# Fitting an antibody to a Campylobacter glycosyltransferase

The target is a family 2 glycosyltransferase from Campylobacter, or possibly one domain of it. The site spans a largely polar helical face, a strand bearing lysines and isoleucines, and neighbouring loops.

Target sequence: MAYCLMLNLDCDASVKKYDVSIIVPVYNVENFIEKCATSLMKQDYESIEFIFVNDCTPDKSMEVLQQTLNKYPNRKDDVKIIKNQQNSGSSITRQNGLNIANGEYITFFGLR

Starting antibody Fv: VH: QVQLQQSGADLVRPGASVKLSCTASGFDITLYDLHWVKQRPEQGLEWIGRIDAGSRETKYAPKFQDKATLTADTSSNTAYLQLSSLTSEDTAVYYCGRMWYDDSWGQGTTLTVSS VL: DIVMTQSQKLMSTSVGDRVSITCKASQIIRNNLAWYQQKPGQSPKPLIYLASIRHTGVPDRFTGSGSGTDFTLTINNVQSDDLADYFCLQDSRSSTTFGAGTKLELK

Predicted structure:
Amino acid sequence: MAYCLMLNLDCDASVKKYDVSIIVPVYNVENFIEKCATSLMKQDYESIEFIFVNDCTPDKSMEVLQQTLNKYPNRKDDVKIIKNQQNSGSSITRQNGLNIANGEYITFFGLR
Amino acid sequence: QVQLQQSGADLVRPGASVKLSCTASGFDITLYDLHWVKQRPEQGLEWIGRIDAGSRETKYAPKFQDKATLTADTSSNTAYLQLSSLTSEDTAVYYCGRMWYDDSWGQGTTLTVSS
Amino acid sequence: DIVMTQSQKLMSTSVGDRVSITCKASQIIRNNLAWYQQKPGQSPKPLIYLASIRHTGVPDRFTGSGSGTDFTLTINNVQSDDLADYFCLQDSRSSTTFGAGTKLELK
Repeated sequence: MAYCLMLNLDCDASVKKYDVSIIVPVYNVENFIEKCATSLMKQDYESIEFIFVNDCTPDKSMEVLQQTLNKYPNRKDDVKIIKNQQNSGSSITRQNGLNIANGEYITFFGLR
Repeated sequence: QVQLQQSGADLVRPGASVKLSCTASGFDITLYDLHWVKQRPEQGLEWIGRIDAGSRETKYAPKFQDKATLTADTSSNTAYLQLSSLTSEDTAVYYCGRMWYDDSWGQGTTLTVSS
Repeated sequence: DIVMTQSQKLMSTSVGDRVSITCKASQIIRNNLAWYQQKPGQSPKPLIYLASIRHTGVPDRFTGSGSGTDFTLTINNVQSDDLADYFCLQDSRSSTTFGAGTKLELK
């Protein structure tokens, strides 16, 4: 029930929410992100939203991430990928993930 | 930079088939779904379908299941839309595109079906 | 079979105004909604994804809001360059569908 009463948005209490949102900043982690994404996709708990936030990474992190995610089509609908307007650092990157998170509990996962 | 270059305009007869191409540069088509969209003159956008070029899995809108065939050639980084049994209703601009946070669209291919 | 309804086909506005374009889904789609702008003779240009996130380079006078079934694209301080067709799109694993579009023109 996000902000219905404050913003005059259409309130639909039936919109499904996740129990947990895991927010993963992505910047210069091409050597680590495969293991990270694999472990996240293998989680048995079903009510998890995964939010990867690309902080304008200059390396192949996003290609490696996408290759990894493609191996887990049953989780594909639970994954969100967003990109910062510019390289902004970890604090802004985490906030941008938080702004779209639908989980009741929020956790941040740092790769380095 | 990510770019999708589509084949040039085509004029075909009713009853024929045509194969439109969409070549990617700046990314590997096997990593992302590629979508095809139809737009008839002065009409809205219609989703035709998508292909995952890596797995070759396809999904079509019901209206296009018997009209369209999506394929890909990973060695040339090119996706294809084949349209069969052409009629005047198939006269349109056809777009290929990537969706998502980093989406990009081709310039469109104008197809004219005329006797 | 998710139908996206844009109830206004044509909206008239003036430069400097605030305009709200609506899109309604026939069933719940969470935040899997995008907005596109299209000018004559051009490809659709992405504006908003995940209901509220602007694509890189999109001016901040474009804002997206809503969740579930009811979504709004708001254009503040309309410029002449904003006169175009606007389409919503839902993109779920089971289907992808466009709204019929809303044309924004000058009064």

Numbering is sequential along each chain. Antibody residues carry the prefix VH or VL, and unprefixed residues belong to the target. All structures here are predicted, and the binding outcomes are computed from their interfaces rather than measured.

## Round 1: VL I29V

VL Ile29, in CDR-L1, has no lasting contact with the target. Basically, shortening it to valine pushes predicted binding upward, and the variant becomes the running best.

The valine only grazes Ser14, while VL Arg30 loses its hydrogen bond to Tyr18. These contacts do not explain the gain.

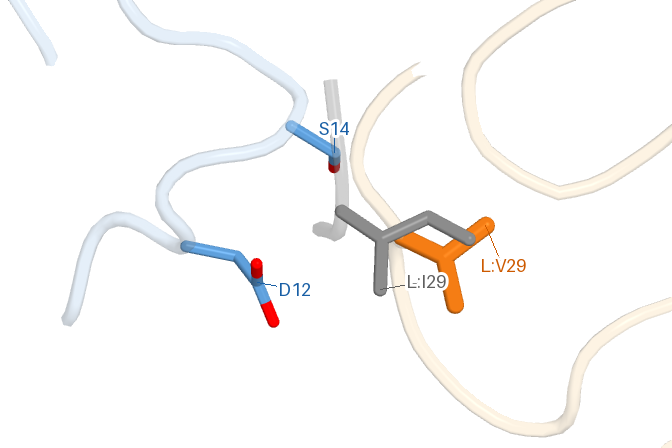
VL I29V beside Asp12 and Ser14, with the old side chain gray, the new one orange and target residues blue. Each close-up shows one of several predicted models, with close polar atoms joined by dashes; only those that persist from model to model count as bonds in the text.

## Round 2: VH D52N, VL N32E, VL S92L

None of the original residues engages the target steadily. One would expect this variant to bind more tightly than the running best, and all three substitutions are kept.

The antibody shifts, VH Asn52 hydrogen-bonds to Asn70, and VL Leu92 brushes Ser14 and Val15. VL Glu32 forms a salt bridge with Lys80, though it also approaches the like charge of Glu49. The new polar pairings plausibly help, but their shares cannot be separated.

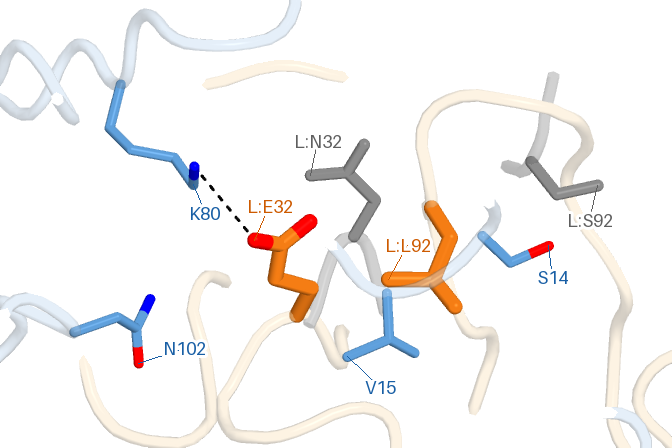
VL N32E and VL S92L with Ser14, Val15, Lys80 and Asn102.

## Round 3: VH Y32H, VH D33I, VL Q27N, VL L92V

VH Tyr32 rests on Gln66, and VH Asp33 pairs with Lys76. VL Gln27 and VL Leu92 skim the loop around Ser14. In the computational screen, these substitutions are predicted to weaken binding greatly, and they are dropped.

VH His32 leaves Gln66, and VH Ile33 lies against Lys76 without balancing its charge. The lost salt bridge is a likely contributor.

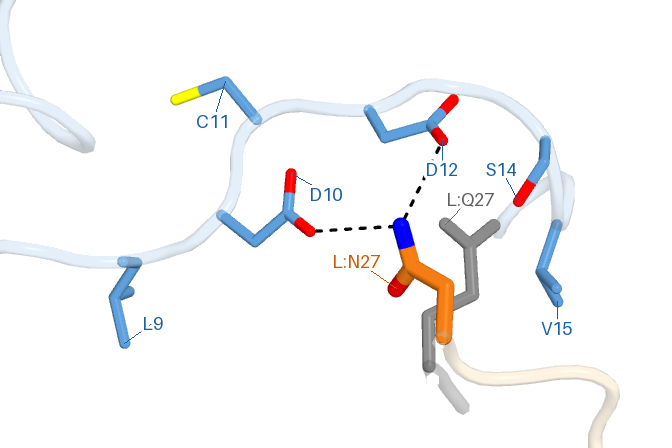
VL Q27N with Leu9, Asp10, Cys11, Asp12, Ser14 and Val15.

## Round 4: VH N52M, VL Y49L, VL L50I

VH Asn52 hydrogen-bonds to Asn70, and VL Leu50 touches Lys80 and Ile100. The framework residue VL Tyr49 covers Ile82 and hydrogen-bonds to the Lys83 backbone. The predicted effect on binding is strongly detrimental, so the running best stands.

VH Met52 moves onto Lys76, VL Ile50 retains only Ile100, and VL Leu49 disengages. A looser hold on the strand may explain much of the loss, since leucine lacks tyrosine's reach and hydroxyl.

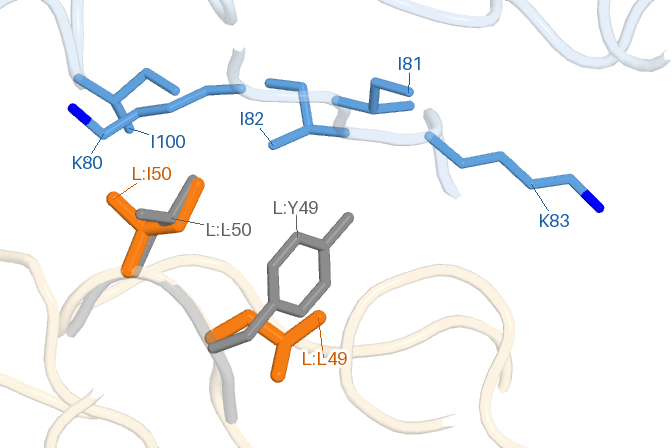
VL L50I and VL Y49L with Lys80, Ile81, Ile82, Lys83 and Ile100.

## Round 5: VH Y32H, VH N52F, VH Y101L, VL Y49F

On the helix, VH Tyr32 meets Gln66 and VH Asn52 meets Asn70. On the strand, VH Tyr101 touches Ile81 and Lys83, while VL Tyr49 holds Ile82 and the Lys83 backbone. Together, the substitutions push predicted binding sharply downward and are discarded.

No reliable binding arrangement emerges, so the new contacts are unknown. Disturbing helix and strand contacts together may remove too much support.

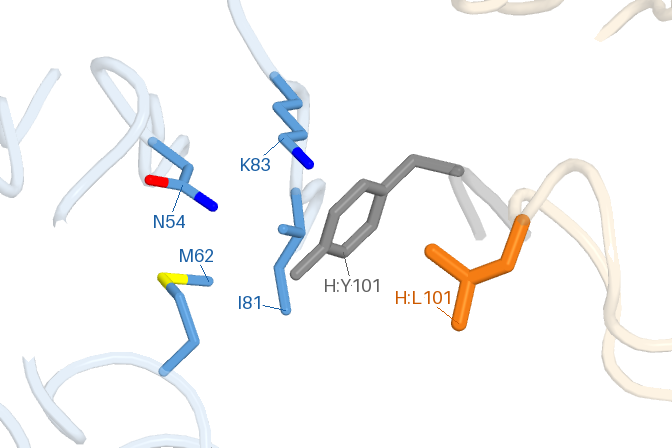
VH Y101L, laid onto the earlier design's pose, with Asn54, Met62, Ile81 and Lys83.

## Round 6: VL I53V

VL Ile53, in CDR-L2, sits against Ile82 and Ile100. One would expect the valine variant to bind more tightly than the running best, which it replaces.

Valine touches both isoleucines only lightly, but VH Tyr101 gains contact with Ile82 and the VL Gly57 backbone hydrogen-bonds to Gln85. The smaller side chain may let its surroundings settle closer.

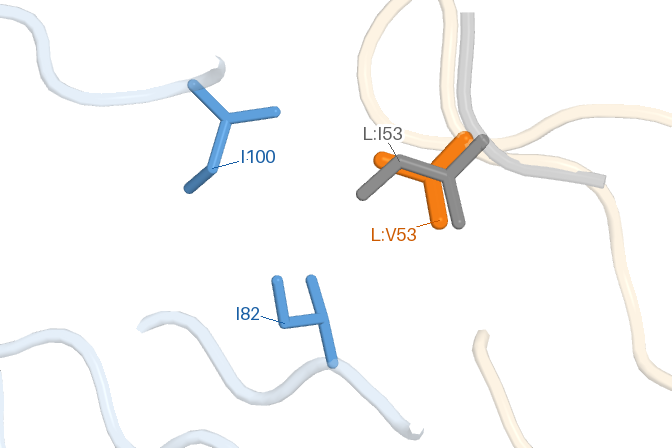
VL I53V with Ile82 and Ile100.

## Round 7: VH Y101E, VH D102N, VL R93S

VH Tyr101 lies across Ile81, Ile82 and Lys83, VH Asp102 forms a salt bridge with Lys83, and VL Arg93 hydrogen-bonds to the Ser14 backbone. The screen predicts much weaker binding, and the running best is unchanged.

The variant cannot be placed on the target with confidence. One possible cause is the exchange of an aromatic ring for a carboxylate beside two hydrophobic residues.

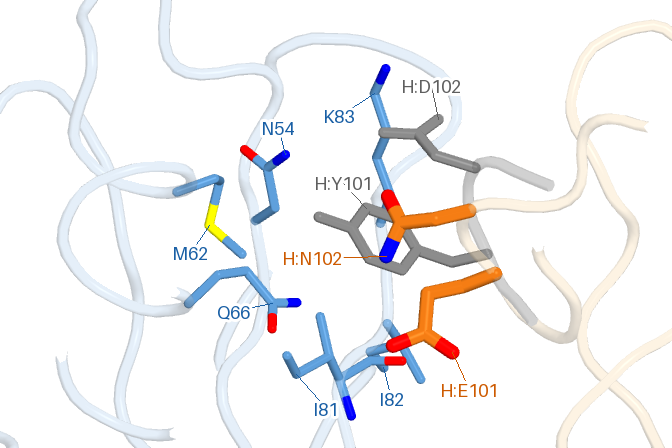
VH Y101E and VH D102N, laid onto the earlier design's pose, with Asn54, Met62, Gln66, Ile81, Ile82 and Lys83.

## Round 8: VH G54Y, VH W100K, VH D102E, VL S52I

VH Gly54 just reaches Asn70, and VL Ser52 grazes Ile100. VH Trp100 has no steady partner, while VH Asp102 pairs with Lys83. The computed effect on binding is favorable, and all four substitutions carry forward.

VH Tyr54 now rests on Asn70, and VL Ile52 on Asn99 and Ile100. Neither VH Lys100 nor VH Glu102 makes lasting contact. The added packing may outweigh the loss of both the Lys83 salt bridge and the hydrogen bond from VH Asn52 to Asn70.

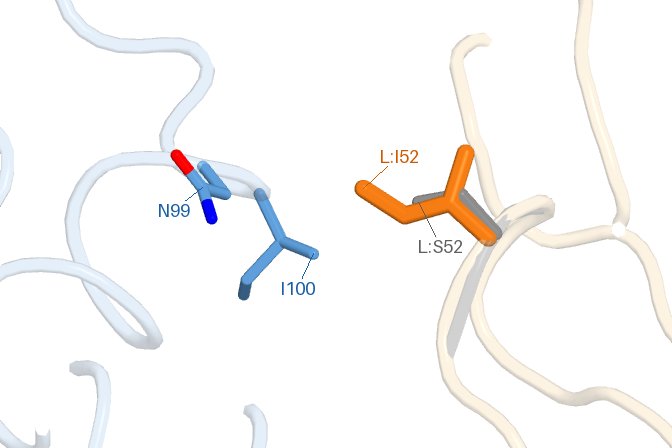
VL S52I with Asn99 and Ile100.

## Round 9: VH L31S, VH Y54F, VL Y49E, VL R54D

VH Leu31 lies against Glu63, Gln66 and Gln67, with backbone hydrogen bonds to Gln66 and Asn70. VH Tyr54 touches Asn70, VL Tyr49 holds Ile82 and Lys83, and the VL Arg54 backbone bonds to Gln85. Basically, this set pushes modelled binding downward and is not kept.

VH Ser31 loses Glu63 and its backbone bonds, VH Phe54 moves to Lys71, and VL Glu49 merely skims the strand. VL Asp54 preserves the Gln85 bond. Reduced packing on helix and strand is the likely cost.

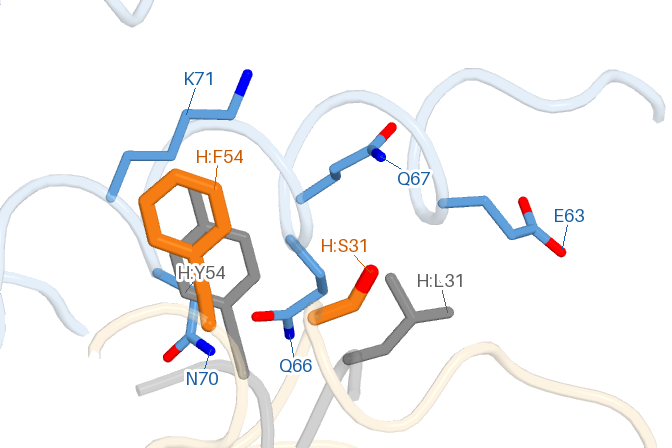
VH L31S and VH Y54F with Glu63, Gln66, Gln67, Asn70 and Lys71.

## Round 10: VL N31D, VL V53P, VL R93I

VL Asn31 hydrogen-bonds to Asn102 and the Ile100 backbone, VL Val53 now rests on Ile82, and VL Arg93 meets Asp77. One would expect this variant to bind far more weakly than the running best, and it is set aside.

VL Asp31 gains a salt bridge to Lys80 as VL Glu32 loses its own, suggesting that the acids compete for one lysine. VL Ile93 still meets Asp77. VL Pro53 shifts to Ile100 and may also strain its loop.

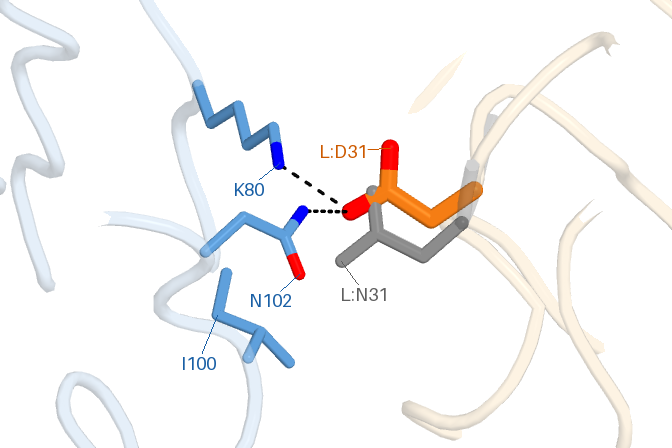
VL N31D with Lys80, Ile100 and Asn102.

## Round 11: VH L31P

VH Leu31, in CDR-H1, engages the helix from Glu63 to Asn70. In the screen, proline here is predicted to weaken binding, so leucine stays.

Proline still touches Gln66 and Gln67 but gives up Glu63 and the backbone bond to Gln66. Neighbouring VH Thr30 loses its backbone bond to Asn70. Proline's short ring and missing amide hydrogen probably suit this position poorly.

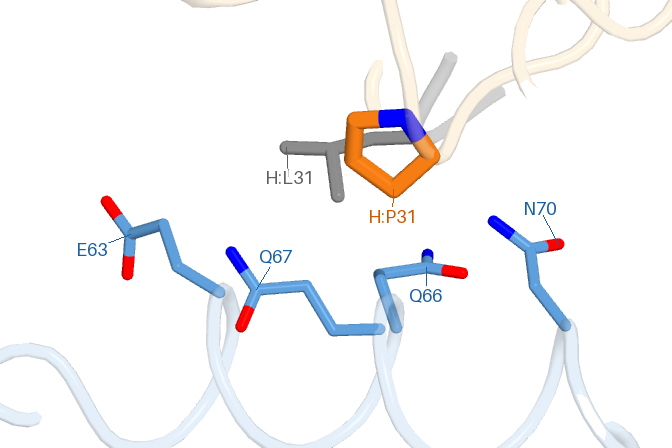
VH L31P with Glu63, Gln66, Gln67 and Asn70.

## Round 12: VL L92F

VL Leu92, in CDR-L3, makes glancing contact with Val15. The predicted effect of phenylalanine on binding is neutral, and the running best remains.

The ring finds no steady partner, which suggests a peripheral position where extra bulk adds little.

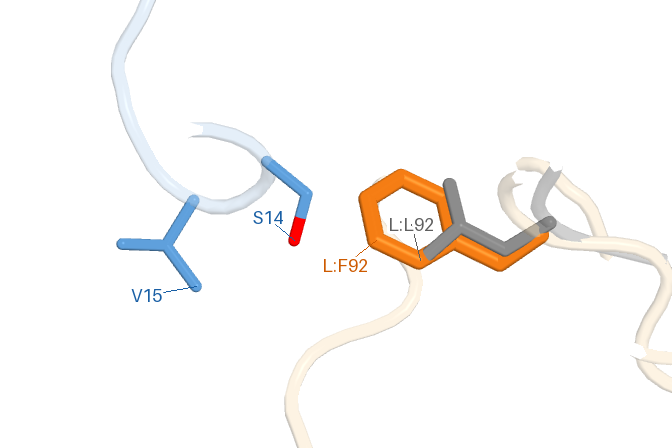
VL L92F with Ser14 and Val15.

## Round 13: VH L31I, VH Y54W, VL L50F, VL I52Y

VH Leu31 covers Glu63, Gln66 and Gln67, and VH Tyr54 meets Asn70. VL Leu50 and VL Ile52 share Ile100 and reach Lys80 and Asn99, respectively. These substitutions push predicted binding downward and are dropped.

VH Trp54 adds Lys71 and VL Phe50 adds Ile82, but VL Tyr52 scarcely reaches Asn99 and VL Val53 leaves Ile82. VH Ile31 keeps the packing without the backbone bond to Gln66. Larger rings may disturb the existing fit more than they extend it.

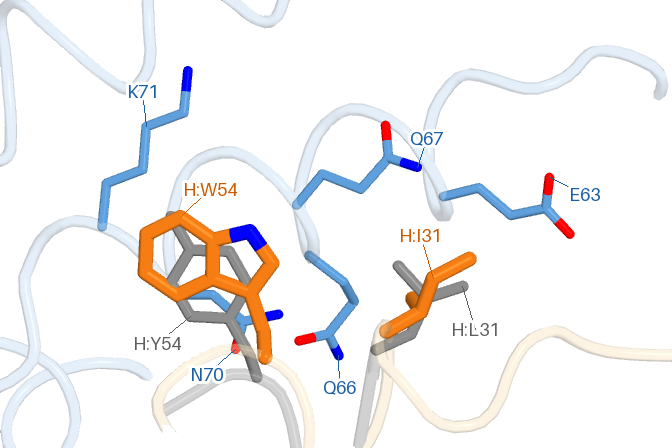
VH L31I and VH Y54W with Glu63, Gln66, Gln67, Asn70 and Lys71.

## Round 14: VH L31K, VH D33Q, VL I52V

VH Leu31 lies on the helix, VH Asp33 pairs with Lys76, and VL Ile52 covers Asn99 and Ile100. One would expect much weaker binding from this variant, so the running best stands.

VH Lys31 gains a salt bridge to Glu63 but loses its backbone bonds. VH Gln33 only brushes Asn70 and Lys76, and VL Val52 hardly reaches Ile100. As in round 3, a large loss accompanies removal of VH Asp33, suggesting that its charge matters.

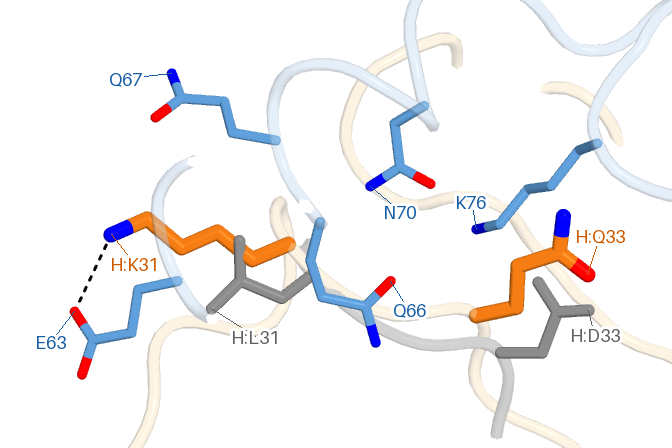
VH L31K and VH D33Q with Glu63, Gln66, Gln67, Asn70 and Lys76.

## Round 15: VL R30T

VL Arg30 touches Val15 and Asn102 and hydrogen-bonds to the Lys16 backbone. The screen predicts essentially unchanged binding with threonine, and arginine is retained.

VL Thr30 rests on Lys17 instead, and VL Arg93 comes near that lysine's like charge. This target loop apparently accepts alternative contacts.

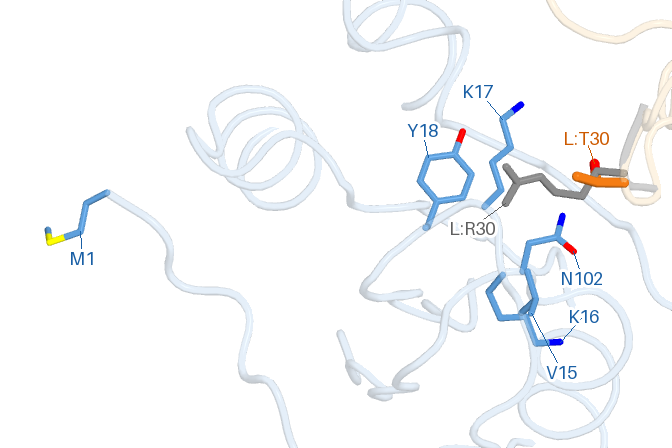
VL R30T with Met1, Val15, Lys16, Lys17, Tyr18 and Asn102.

## Round 16: VH L31F, VH R50S, VL N31Q

VH Leu31 contacts the helix around Gln66, VH Arg50 sits near the like charge of Lys76, and VL Asn31 bonds to Ile100 and Asn102. The modelled effect on binding is detrimental, and nothing carries forward.

VH Ser50 removes the charge conflict, but VH Phe31 loses Gln66. VL Gln31 adds a hydrogen bond to Lys80, whose salt bridge with VL Glu32 disappears. These losses may outweigh any relief from repulsion.

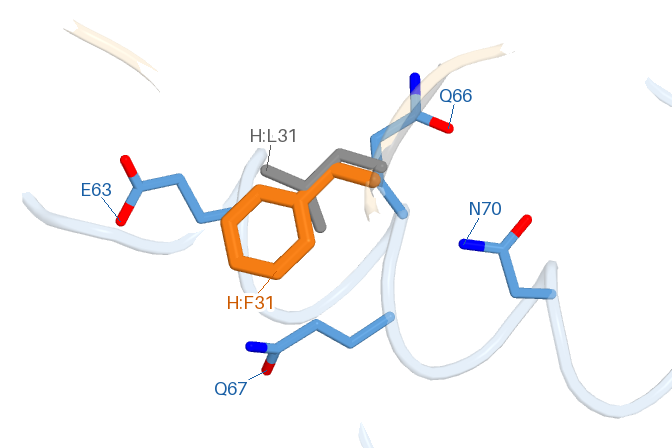
VH L31F with Glu63, Gln66, Gln67 and Asn70.

## Round 17: VH Y101H

VH Tyr101, in CDR-H3, spreads over Met62, Ile81, Ile82 and Lys83. Basically, histidine moves predicted binding neither up nor down, and tyrosine stays.

VH His101 keeps only Ile81. The contacts do not readily explain this tolerance, though a flat ring against Ile81 may suffice.

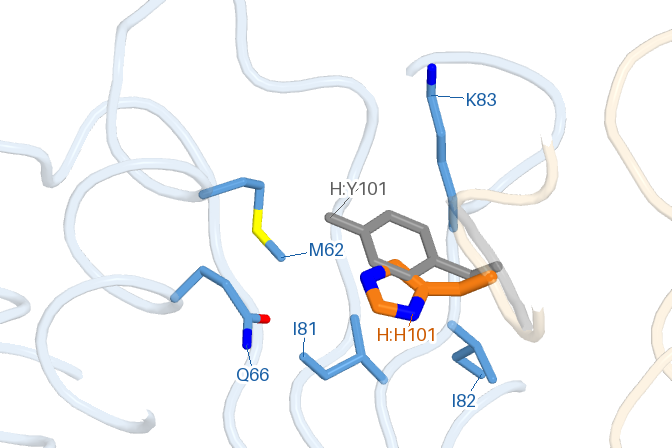
VH Y101H with Met62, Gln66, Ile81, Ile82 and Lys83.

## The resulting design

The overall best is the round 8 design, which carries VH D52N, G54Y, W100K and D102E with VL I29V, N32E, S52I, I53V and S92L. Its interface is modelled with confidence, and its predicted binding is far better than that of the starting antibody.

Final sequence: VH: QVQLQQSGADLVRPGASVKLSCTASGFDITLYDLHWVKQRPEQGLEWIGRINAYSRETKYAPKFQDKATLTADTSSNTAYLQLSSLTSEDTAVYYCGRMKYEDSWGQGTTLTVSS VL: DIVMTQSQKLMSTSVGDRVSITCKASQIVRNELAWYQQKPGQSPKPLIYLAIVRHTGVPDRFTGSGSGTDFTLTINNVQSDDLADYFCLQDLRSSTTFGAGTKLELK

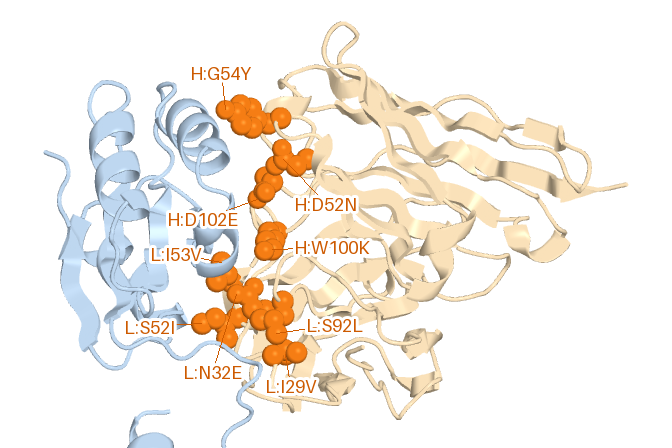
The whole final complex, with the target pale blue, the antibody pale orange and side chains that differ from the start as orange spheres.

## What this target wants from a binder

The predictions favor an acidic partner for each of two lysines: VH Asp33 for Lys76 and VL Glu32 for Lys80. On the helix they favor leucine at VH 31, which combines side-chain packing with backbone hydrogen bonds. Every replacement tried there loses the backbone bond to Gln66, although only proline is tested alone. VH Tyr32 and VH Tyr54 add rings against Gln66 and Asn70.

Along the strand and around Ile100, the favored design uses VL Tyr49 for packing and hydrogen bonding, with aliphatic side chains at VL Leu50, VL Ile52 and VL Val53. Valine is predicted to outperform isoleucine at both VL 29 and VL 53. VH 101 accepts tyrosine or histidine, VL 30 arginine or threonine, and VL 92 leucine or phenylalanine.

The predictions disfavor neutralizing VH Asp33, replacing VH Leu31 or VL Tyr49, removing the ring at VH 101, adding large rings at VL 50 and VL 52, and exchanging VL Asn31 for a rival partner to Lys80. Most of these cautions come from combined substitutions, so the cost of each alone remains an inference.